Asp88 places a negative charge among the hydrophobic side chains of this site on the target, the ribosomal silencing factor RsfS from Opitutales.

Target sequence: MEFEEFSEELLNILKATVSALDDRKAEDLKILHVGHISSITDFFVLATGNSDPHLKALINSVARELKDLKVNLLGIDSEQGSGWAVIDAFDVIIHLFLPEQRQFYQLDDLWKDAEFVDPQRFLSVEAGS

The starting design, a 68-residue helical minibinder: SMEDLREFSKVRIALIKALAKSKVDPEFEKEKEKALEEAKRLFGKYKASPGPKKSLARRIIEIMKELQ

Structure prediction before any mutation:
């Protein structure tokens, strides 16, 4: 992925999202760049939490970090017990799953031509963390 | 307006979820049909509106094409 193509604001949203998920021990973190192949959004971020309370903590952490950046969240779709929560930050849509639902739905298969972005690229700045 | 963006978001999320669910379980085809009907309703609402709503209308129709 070439970061020069994306606005500083978009990259900051991705960094805040990935950092929040990593800090709260989300598993199987995956970033899909889909803006070149989809009209839905520019990025999907997928992650897995190990329980309903963990999923709730991940939702709250991401939402807090993005609100601190003054990002207007369009919506949060979370139903306790569903195992699949969505946070809509317009150009970035975050999908949080319990392990069973992550495996069952295989959401990333819907965009096979997406460009994978290595989450570690957003976690390598130790001075800023 | 934020109200328009929130309504757009609700429909967009419903489409994503319904598509993913219907892929793995045919029982969710009705949910997909319902989500597509809501998207059509929102498209009609936005296409007749000035300015930013026309951009959302175009985006809705392109999403529907992608997910069908």
């Amino acid at each position: 992925m070439e970061f020069e193509e994306f606005s500083e604001e978009l990259l900051n949203i991705l960094k805040a999202t990935v950092s929040a998920l990593d800090d709260r021990k989300a598993e199987d973190l995956k970033i899909l760049h889909v803006g070149h192949i989809s009209s839905i959004t520019d990025f999907f971020v997928l992650a897995t939490g190990n329980s309903d309370p963990h999923l709730k903590a991940l939702i709250n952490s991401v939402a807090r970090e993005l609100k601190d950046l003054k990002v207007n969240l369009l919506g949060i779709d979370s139903e306790q017990g569903s195992g699949w929560a969505v946070i809509d930050a317009f150009d970035v849509i975050i999908h949080l799953f319990l392990p069973e639902q992550r495996q069952f739905y295989q959401l990333d298969d819907l965009w096979k031509d997406a460009e994978f972005v290595d989450p570690q690229r957003f976690l390598s700045v130790e001075a800023g963390s | 307006s934020m109200e328009d963006l929130r309504e757009f978001s609700k429909v967009r999320i419903a489409l994503i979820k319904a598509l993913a669910k219907s892929k793995v379980d045919p029982e969710f085809e009705k949910e997909k049909e319902k989500a597509l009907e809501e998207a059509k309703r929102l498209f009609g609402k936005y296409k007749a509106s000035p300015g930013p709503k026309k951009s959302l209308a175009r985006r809705i129709i392109e999403i529907m094409k992608e997910l069908q």

All structures and outcomes here come from computation, not measurement. Substitutions are always in the binder, and each step starts from the best design so far.

## Step 1

What follows from lysine in place of Leu5 and Arg59, and alanine in place of Val24? Leu5 touches target Leu74, Val24 meets target Phe104 and Tyr105, and Arg59 hydrogen-bonds to the target backbone.

Prediction: The modelled interaction is essentially unchanged, and nothing is kept. Positions 5 and 24 retain their partners, while Lys59 loses steady contact.

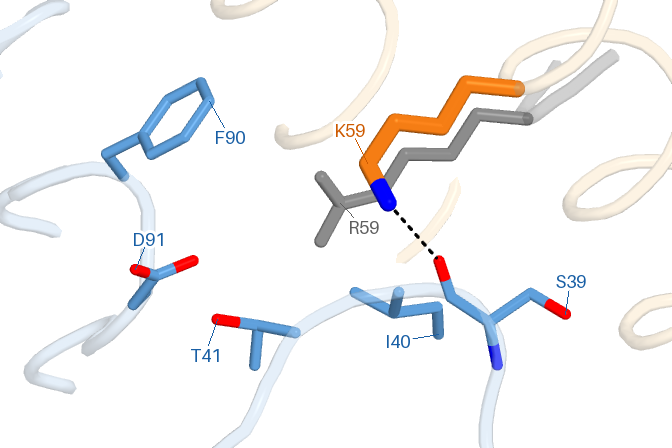
Lysine (orange) in place of Arg59 (gray), with target Ser39 and Ile40 (blue). These views use one predicted model apiece and draw its polar contacts as dashes; the text counts only contacts that most of the models share.

## Step 2

What about lysine in place of Arg6, and glutamine in place of Glu62 and Glu66? Arg6 touches target Leu74, Glu62 grazes target Ser39, and Glu66 hydrogen-bonds to target Ser38, Ser39 and Trp111.

Prediction: Computed affinity falls. Gln66 retains only the Ser38 hydrogen bond, perhaps because an amide accepts fewer bonds than a carboxylate.

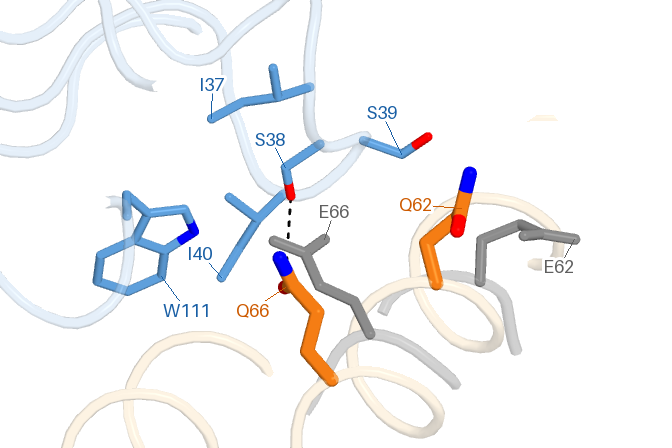
Glutamine in place of Glu62 and Glu66, with target Ser38, Ser39 and Trp111.

## Step 3

How do asparagine in place of Met2 and isoleucine in place of Leu19 fare? The originals touch target Asn72 and Leu110, respectively.

Prediction: The design is predicted to bind better, and both substitutions stay. Asn2 hydrogen-bonds to target Asn72, possibly outweighing the contact lost at Ile19.

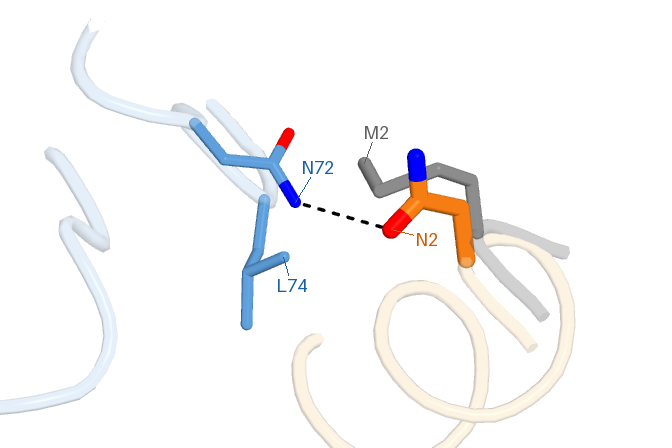
Asparagine in place of Met2, with target Asn72 and Leu74.

## Step 4

Binder Ser9 hydrogen-bonds to target Asp88, and Ile16 rests on target Ile40. What happens with aspartate in place of Ser9 and tryptophan in place of Ile16?

Prediction: The modelled interaction gets much weaker, and no reliable pose emerges. Repulsion from Asp88 or crowding by tryptophan could be responsible.

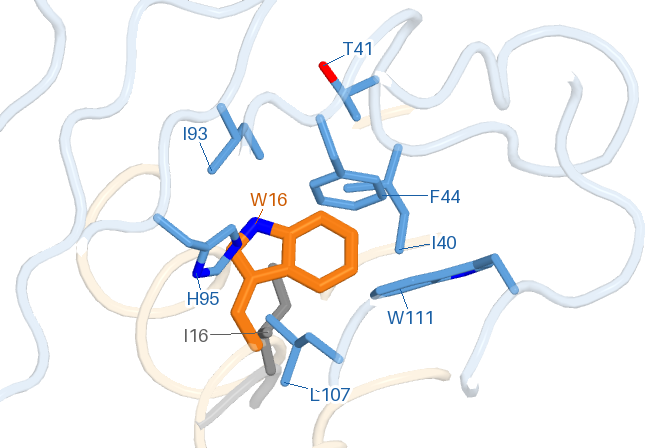
Tryptophan in place of Ile16, with target Ile40 and Phe44.

## Step 5

What comes of tyrosine in place of Leu5, isoleucine in place of Arg6 and valine in place of Glu62? Leu5 and Arg6 contact target Leu74; Glu62 brushes target Ser39.

Prediction: The variant is inferior by the score. Tyr5 reaches target Phe90, but binder Ile16 and Glu66 lose their packing against target Ile40, which may cost more.

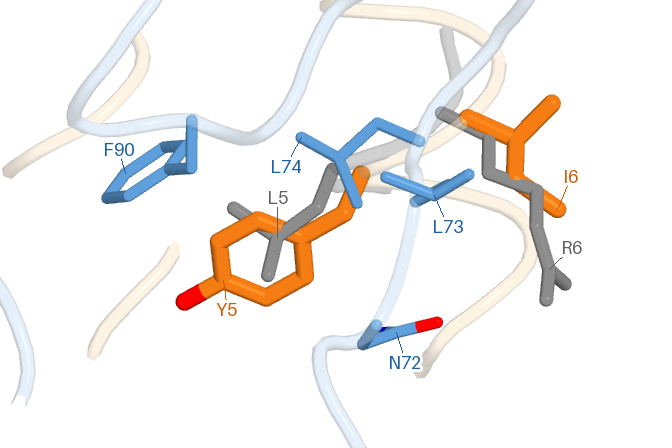
Tyrosine in place of Leu5 and isoleucine in place of Arg6, with target Leu74 and Phe90.

## Step 6

And methionine in place of Leu5, with isoleucine in place of Val24? Leu5 lies against target Leu74, and Val24 against target Phe104 and Tyr105.

Prediction: Expected affinity falls. Met5 adds target Phe90, but Ile24 loses Tyr105, suggesting that a larger branched side chain fits these rings poorly.

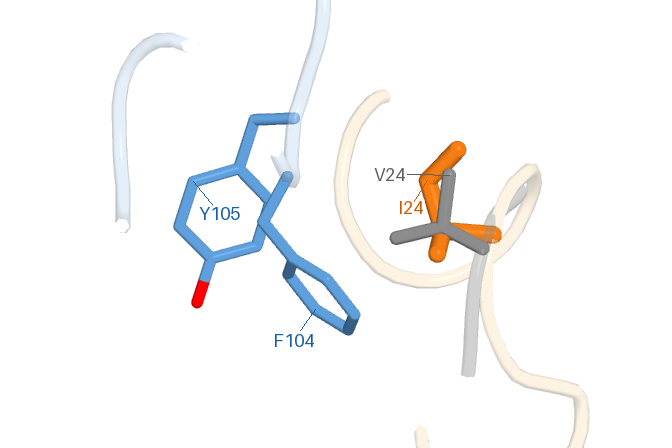
Isoleucine in place of Val24, with target Phe104 and Tyr105.

## Step 7

What results from tyrosine in place of Asp4 and glutamate in place of Lys40? Neither original steadily contacts the target.

Prediction: Computed affinity rises, and both are carried forward. Neither new residue makes steady contact. Binder Leu56 gains target Phe90, while Asn2 loses its hydrogen bond and Arg6 its packing, so the contacts offer no clear explanation.

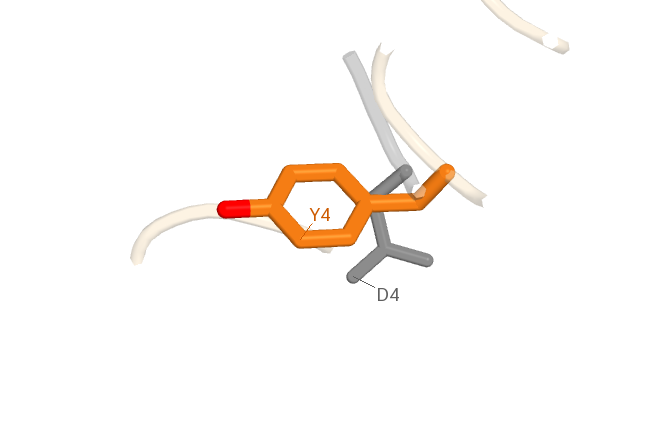
Tyrosine in place of Asp4, with no target residue close enough to show.

## Step 8

How about alanine in place of Val24, lysine in place of Arg41 and arginine in place of Glu66? Val24 touches target Phe104 and Tyr105, Arg41 has no steady partner, and Glu66 bonds to target Ser38, Ser39 and Trp111.

Prediction: This design is predicted to bind worse. Arg66 lies against Trp111 without glutamate's hydrogen bonds, a likely cost of replacing an acceptor with a donor.

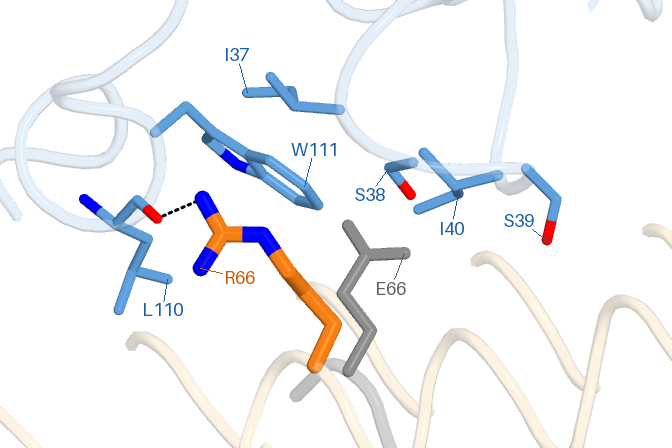
Arginine in place of Glu66, with target Ser38 and Trp111.

## Step 9

Binder Glu7 lacks steady contact, while Arg59 bonds to the backbone of target Ser39 and Ile40. What do arginine in place of Glu7 and lysine in place of Arg59 do?

Prediction: The modelled interaction gets weaker. Arg7 finds no steady partner, and Lys59 holds only Ser39, perhaps because one amine spans less than arginine's branched tip.

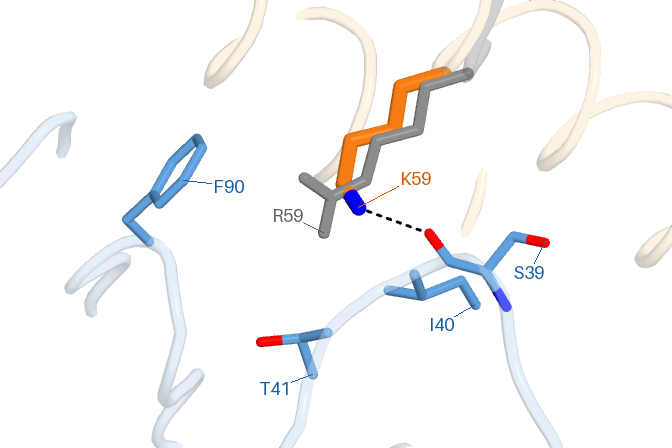
Lysine in place of Arg59, with target Ser39 and Ile40.

## Step 10

What about alanine in place of Lys10 and Val24, and serine in place of Asp25? Lys10 has no steady contact, Val24 meets target Phe104 and Tyr105, and Asp25 grazes Phe104.

Prediction: The variant is superior by the score, and all three stay. Contacts are essentially unchanged. Alanine may fit the rings more comfortably, but no substitution can be credited alone.

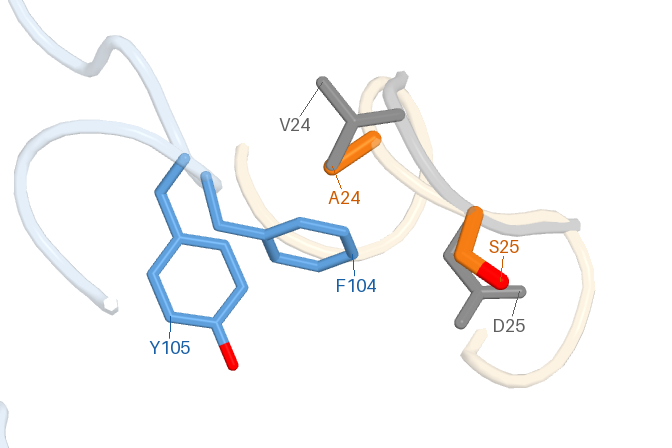
Alanine in place of Val24 and serine in place of Asp25, with target Phe104 and Tyr105.

## Step 11

What follows from asparagine in place of Ile13, methionine in place of Lys21 and threonine in place of Glu62? Ile13 touches target Asp77 and Val86, Lys21 meets target Trp84 and Tyr105, and Glu62 skims target Ser39.

Prediction: Expected affinity stays about level, and none is kept. Asn13 hydrogen-bonds to target Asp88, possibly offsetting reduced packing against Trp84.

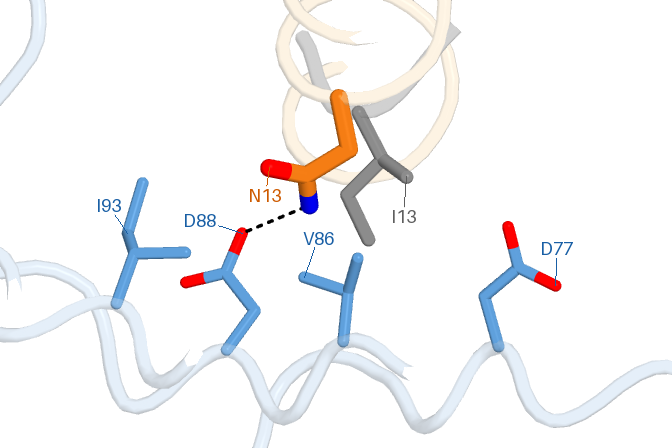
Asparagine in place of Ile13, with target Val86 and Asp88.

## Step 12

Binder Arg6 now only brushes target Leu74, while Lys17 forms a salt bridge with target Asp77 and bonds to target Trp84's backbone. How do phenylalanine in place of Arg6 and alanine in place of Lys17 fare?

Prediction: Computed affinity falls. Phe6 settles against Leu74, apparently too little to repay the loss of both polar bonds at Ala17.

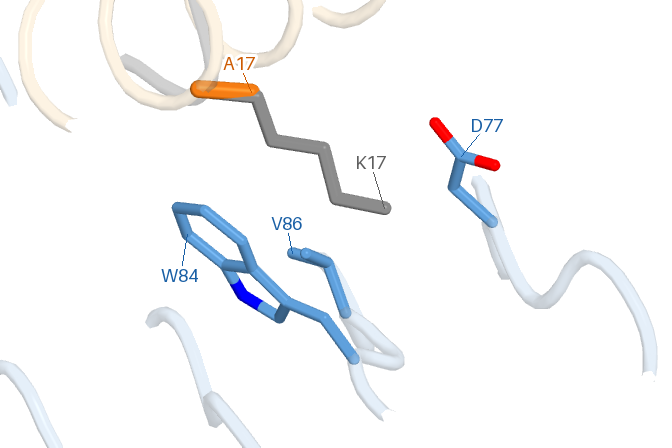
Alanine in place of Lys17, with target Asp77 and Trp84.

## Step 13

What happens with isoleucine in place of Phe8 and glutamine in place of Glu66? Phe8 rests against target Phe90; Glu66 bonds to target Ser38, Ser39 and Trp111.

Prediction: The design is predicted to bind much worse. Ile8 loses Phe90, and Gln66 again hydrogen-bonds only to Ser38. Both losses probably contribute.

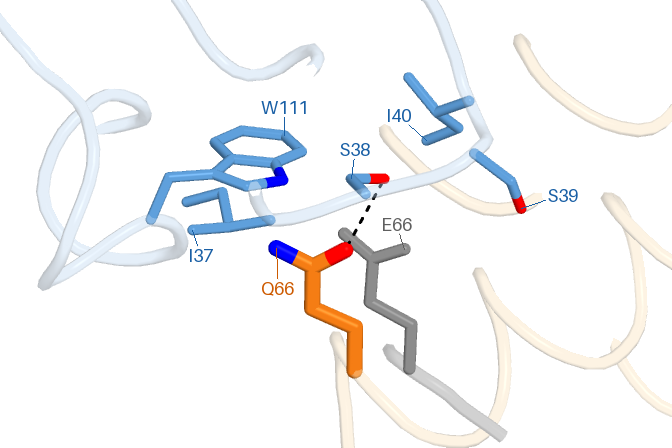
Glutamine in place of Glu66, with target Ser38 and Trp111.

## Step 14

And lysine in place of Arg6, methionine in place of Phe8 and arginine in place of Lys21? Arg6 grazes target Leu74, Phe8 meets target Phe90, and Lys21 touches target Trp84 and Tyr105.

Prediction: The result is far inferior by the score. Arg21 hydrogen-bonds to Tyr105, but Met8 loses Phe90 and binder Arg12 loses packing. An aromatic ring at position 8 may help seat the helix.

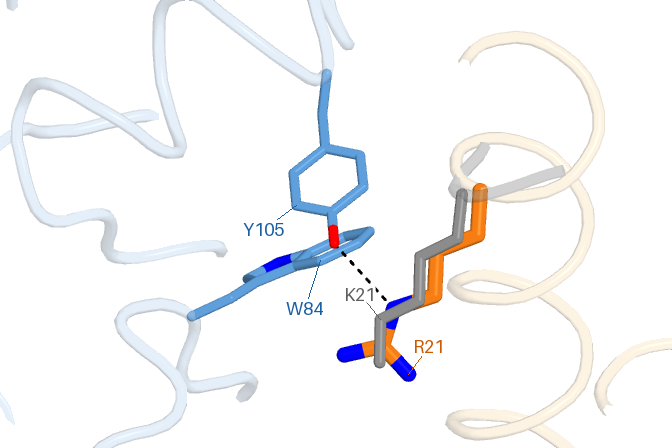
Arginine in place of Lys21, with target Trp84 and Tyr105.

## Step 15

What comes of tyrosine in place of Arg12, isoleucine in place of Ala24 and aspartate in place of Ser25? Arg12 pairs with target Asp88 and bonds to the target backbone; Ala24 touches target Phe104 and Tyr105; Ser25 skims Phe104.

Prediction: Expected affinity falls steeply, and the binder cannot be placed with confidence. Tyrosine cannot reproduce arginine's salt bridge, a plausible cause, though Ile24 may contribute.

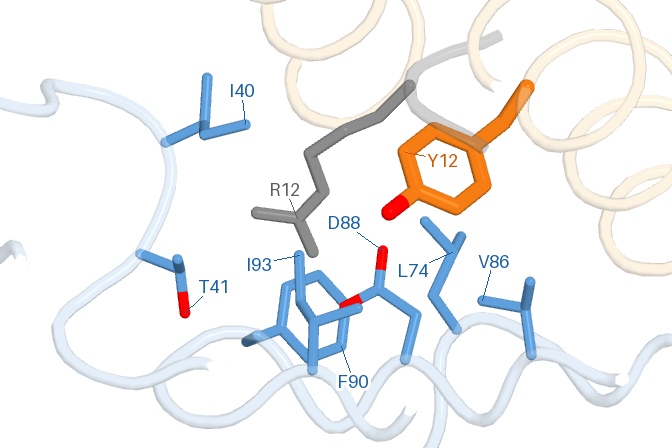
Tyrosine in place of Arg12, with target Ile40, Asp88 and Phe90.

## Step 16

How about isoleucine in place of Ser9 and methionine in place of Arg12? Both originals bond to target Asp88.

Prediction: The modelled interaction gets far weaker, with no dependable pose. Two hydrophobic replacements would presumably cover Asp88 without satisfying its charge.

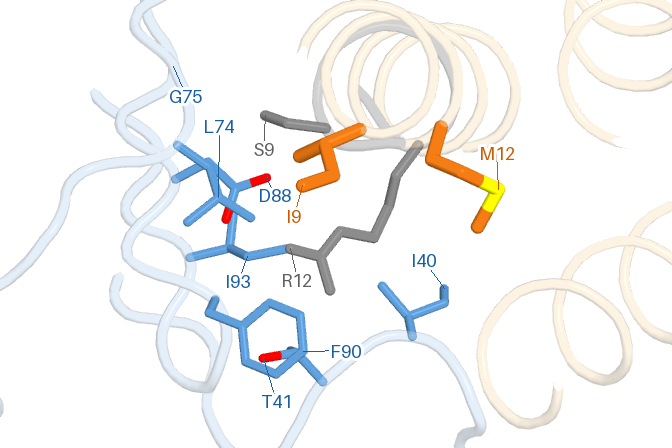
Isoleucine in place of Ser9 and methionine in place of Arg12, overlaid on the earlier pose, with target Leu74 and Asp88.

## Step 17

Binder Ala24 contacts target Phe104 and Tyr105, while Glu29 has no steady partner. What do isoleucine in place of Ala24 and asparagine in place of Glu29 do?

Prediction: Computed affinity falls sharply. Ile24 keeps both rings, but binder Lys21, Ile63 and Glu66 each lose a contact, suggesting that added bulk shifts the binder.

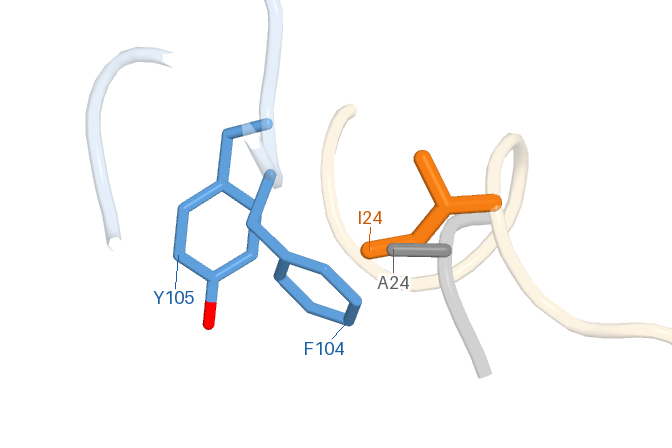
Isoleucine in place of Ala24, with target Phe104 and Tyr105.

## Step 18

What results from valine in place of Lys21 and methionine in place of Glu66? Lys21 lies against target Trp84 and Tyr105; Glu66 bonds to target Ser38, Ser39 and Trp111.

Prediction: This variant is predicted to bind far worse. Val21 keeps only Tyr105, and Met66 merely touches Trp111. The missing hydrogen bonds and valine's shorter reach may both matter.

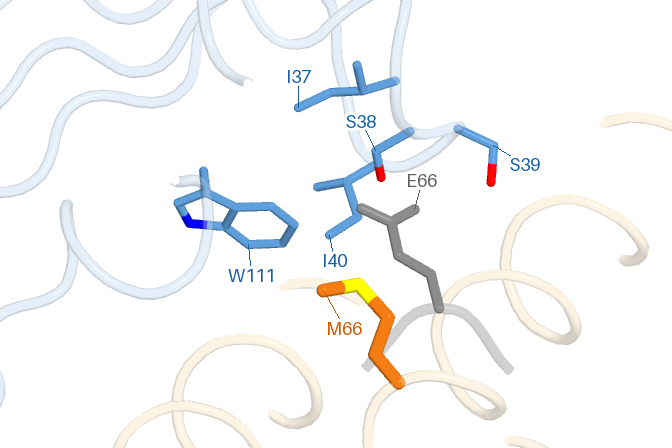
Methionine in place of Glu66, with target Ser38 and Trp111.

## Step 19

What about lysine in place of Leu5 and glutamine in place of Arg59? Leu5 touches target Leu74; Arg59 bonds to the backbone of target Ser39 and Ile40.

Prediction: The modelled interaction gets weaker. Lys5 scarcely reaches Leu74 and Gln59 holds only Ser39, so reduced packing and bonding probably share the cost.

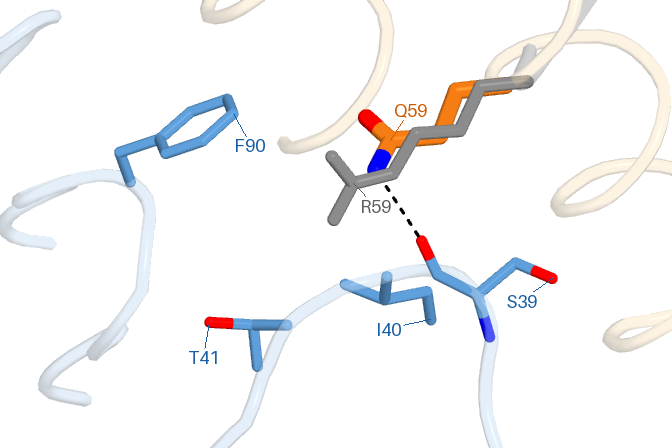
Glutamine in place of Arg59, with target Ser39 and Ile40.

## What does this target want?

The best design combines the substitutions of steps 3, 7 and 10. Its interface is confidently modelled, and it is predicted to bind far better than the start.

Final sequence: SNEYLREFSAVRIALIKAIAKSKASPEFEKEKEKALEEAERLFGKYKASPGPKKSLARRIIEIMKELQ

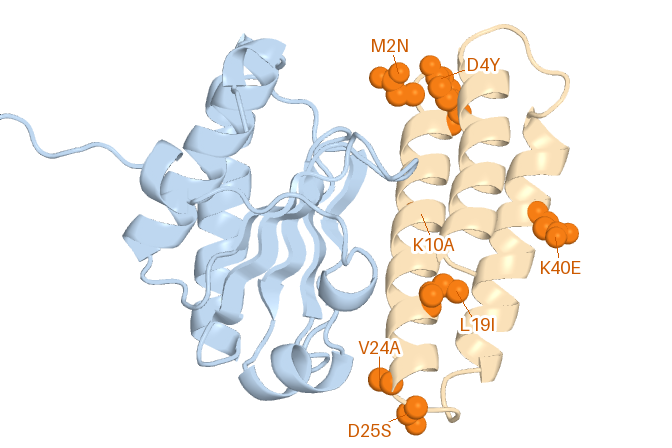
The final complex, with the target pale blue, the binder pale orange and substituted side chains as orange spheres.

The predictions favor a first helix that satisfies the target's acids: Ser9 and Arg12 for target Asp88, and Lys17 for target Asp77. Around them they favor hydrophobic packing, with Leu5 on target Leu74, aromatic Phe8 on target Phe90, Ile16 on target Ile40, and small Ala24 against target Phe104 and Tyr105.

On the third helix, they favor Arg59 donating hydrogen bonds to the backbone of target Ser39 and Ile40, and Glu66 accepting them from target Ser38, Ser39 and Trp111.

Because substitutions come in groups, each preference is an inference. Taken together, the predictions argue against removing the partners of the target's acids, replacing binder Phe8 or Glu66, or putting a side chain as bulky as isoleucine at position 24.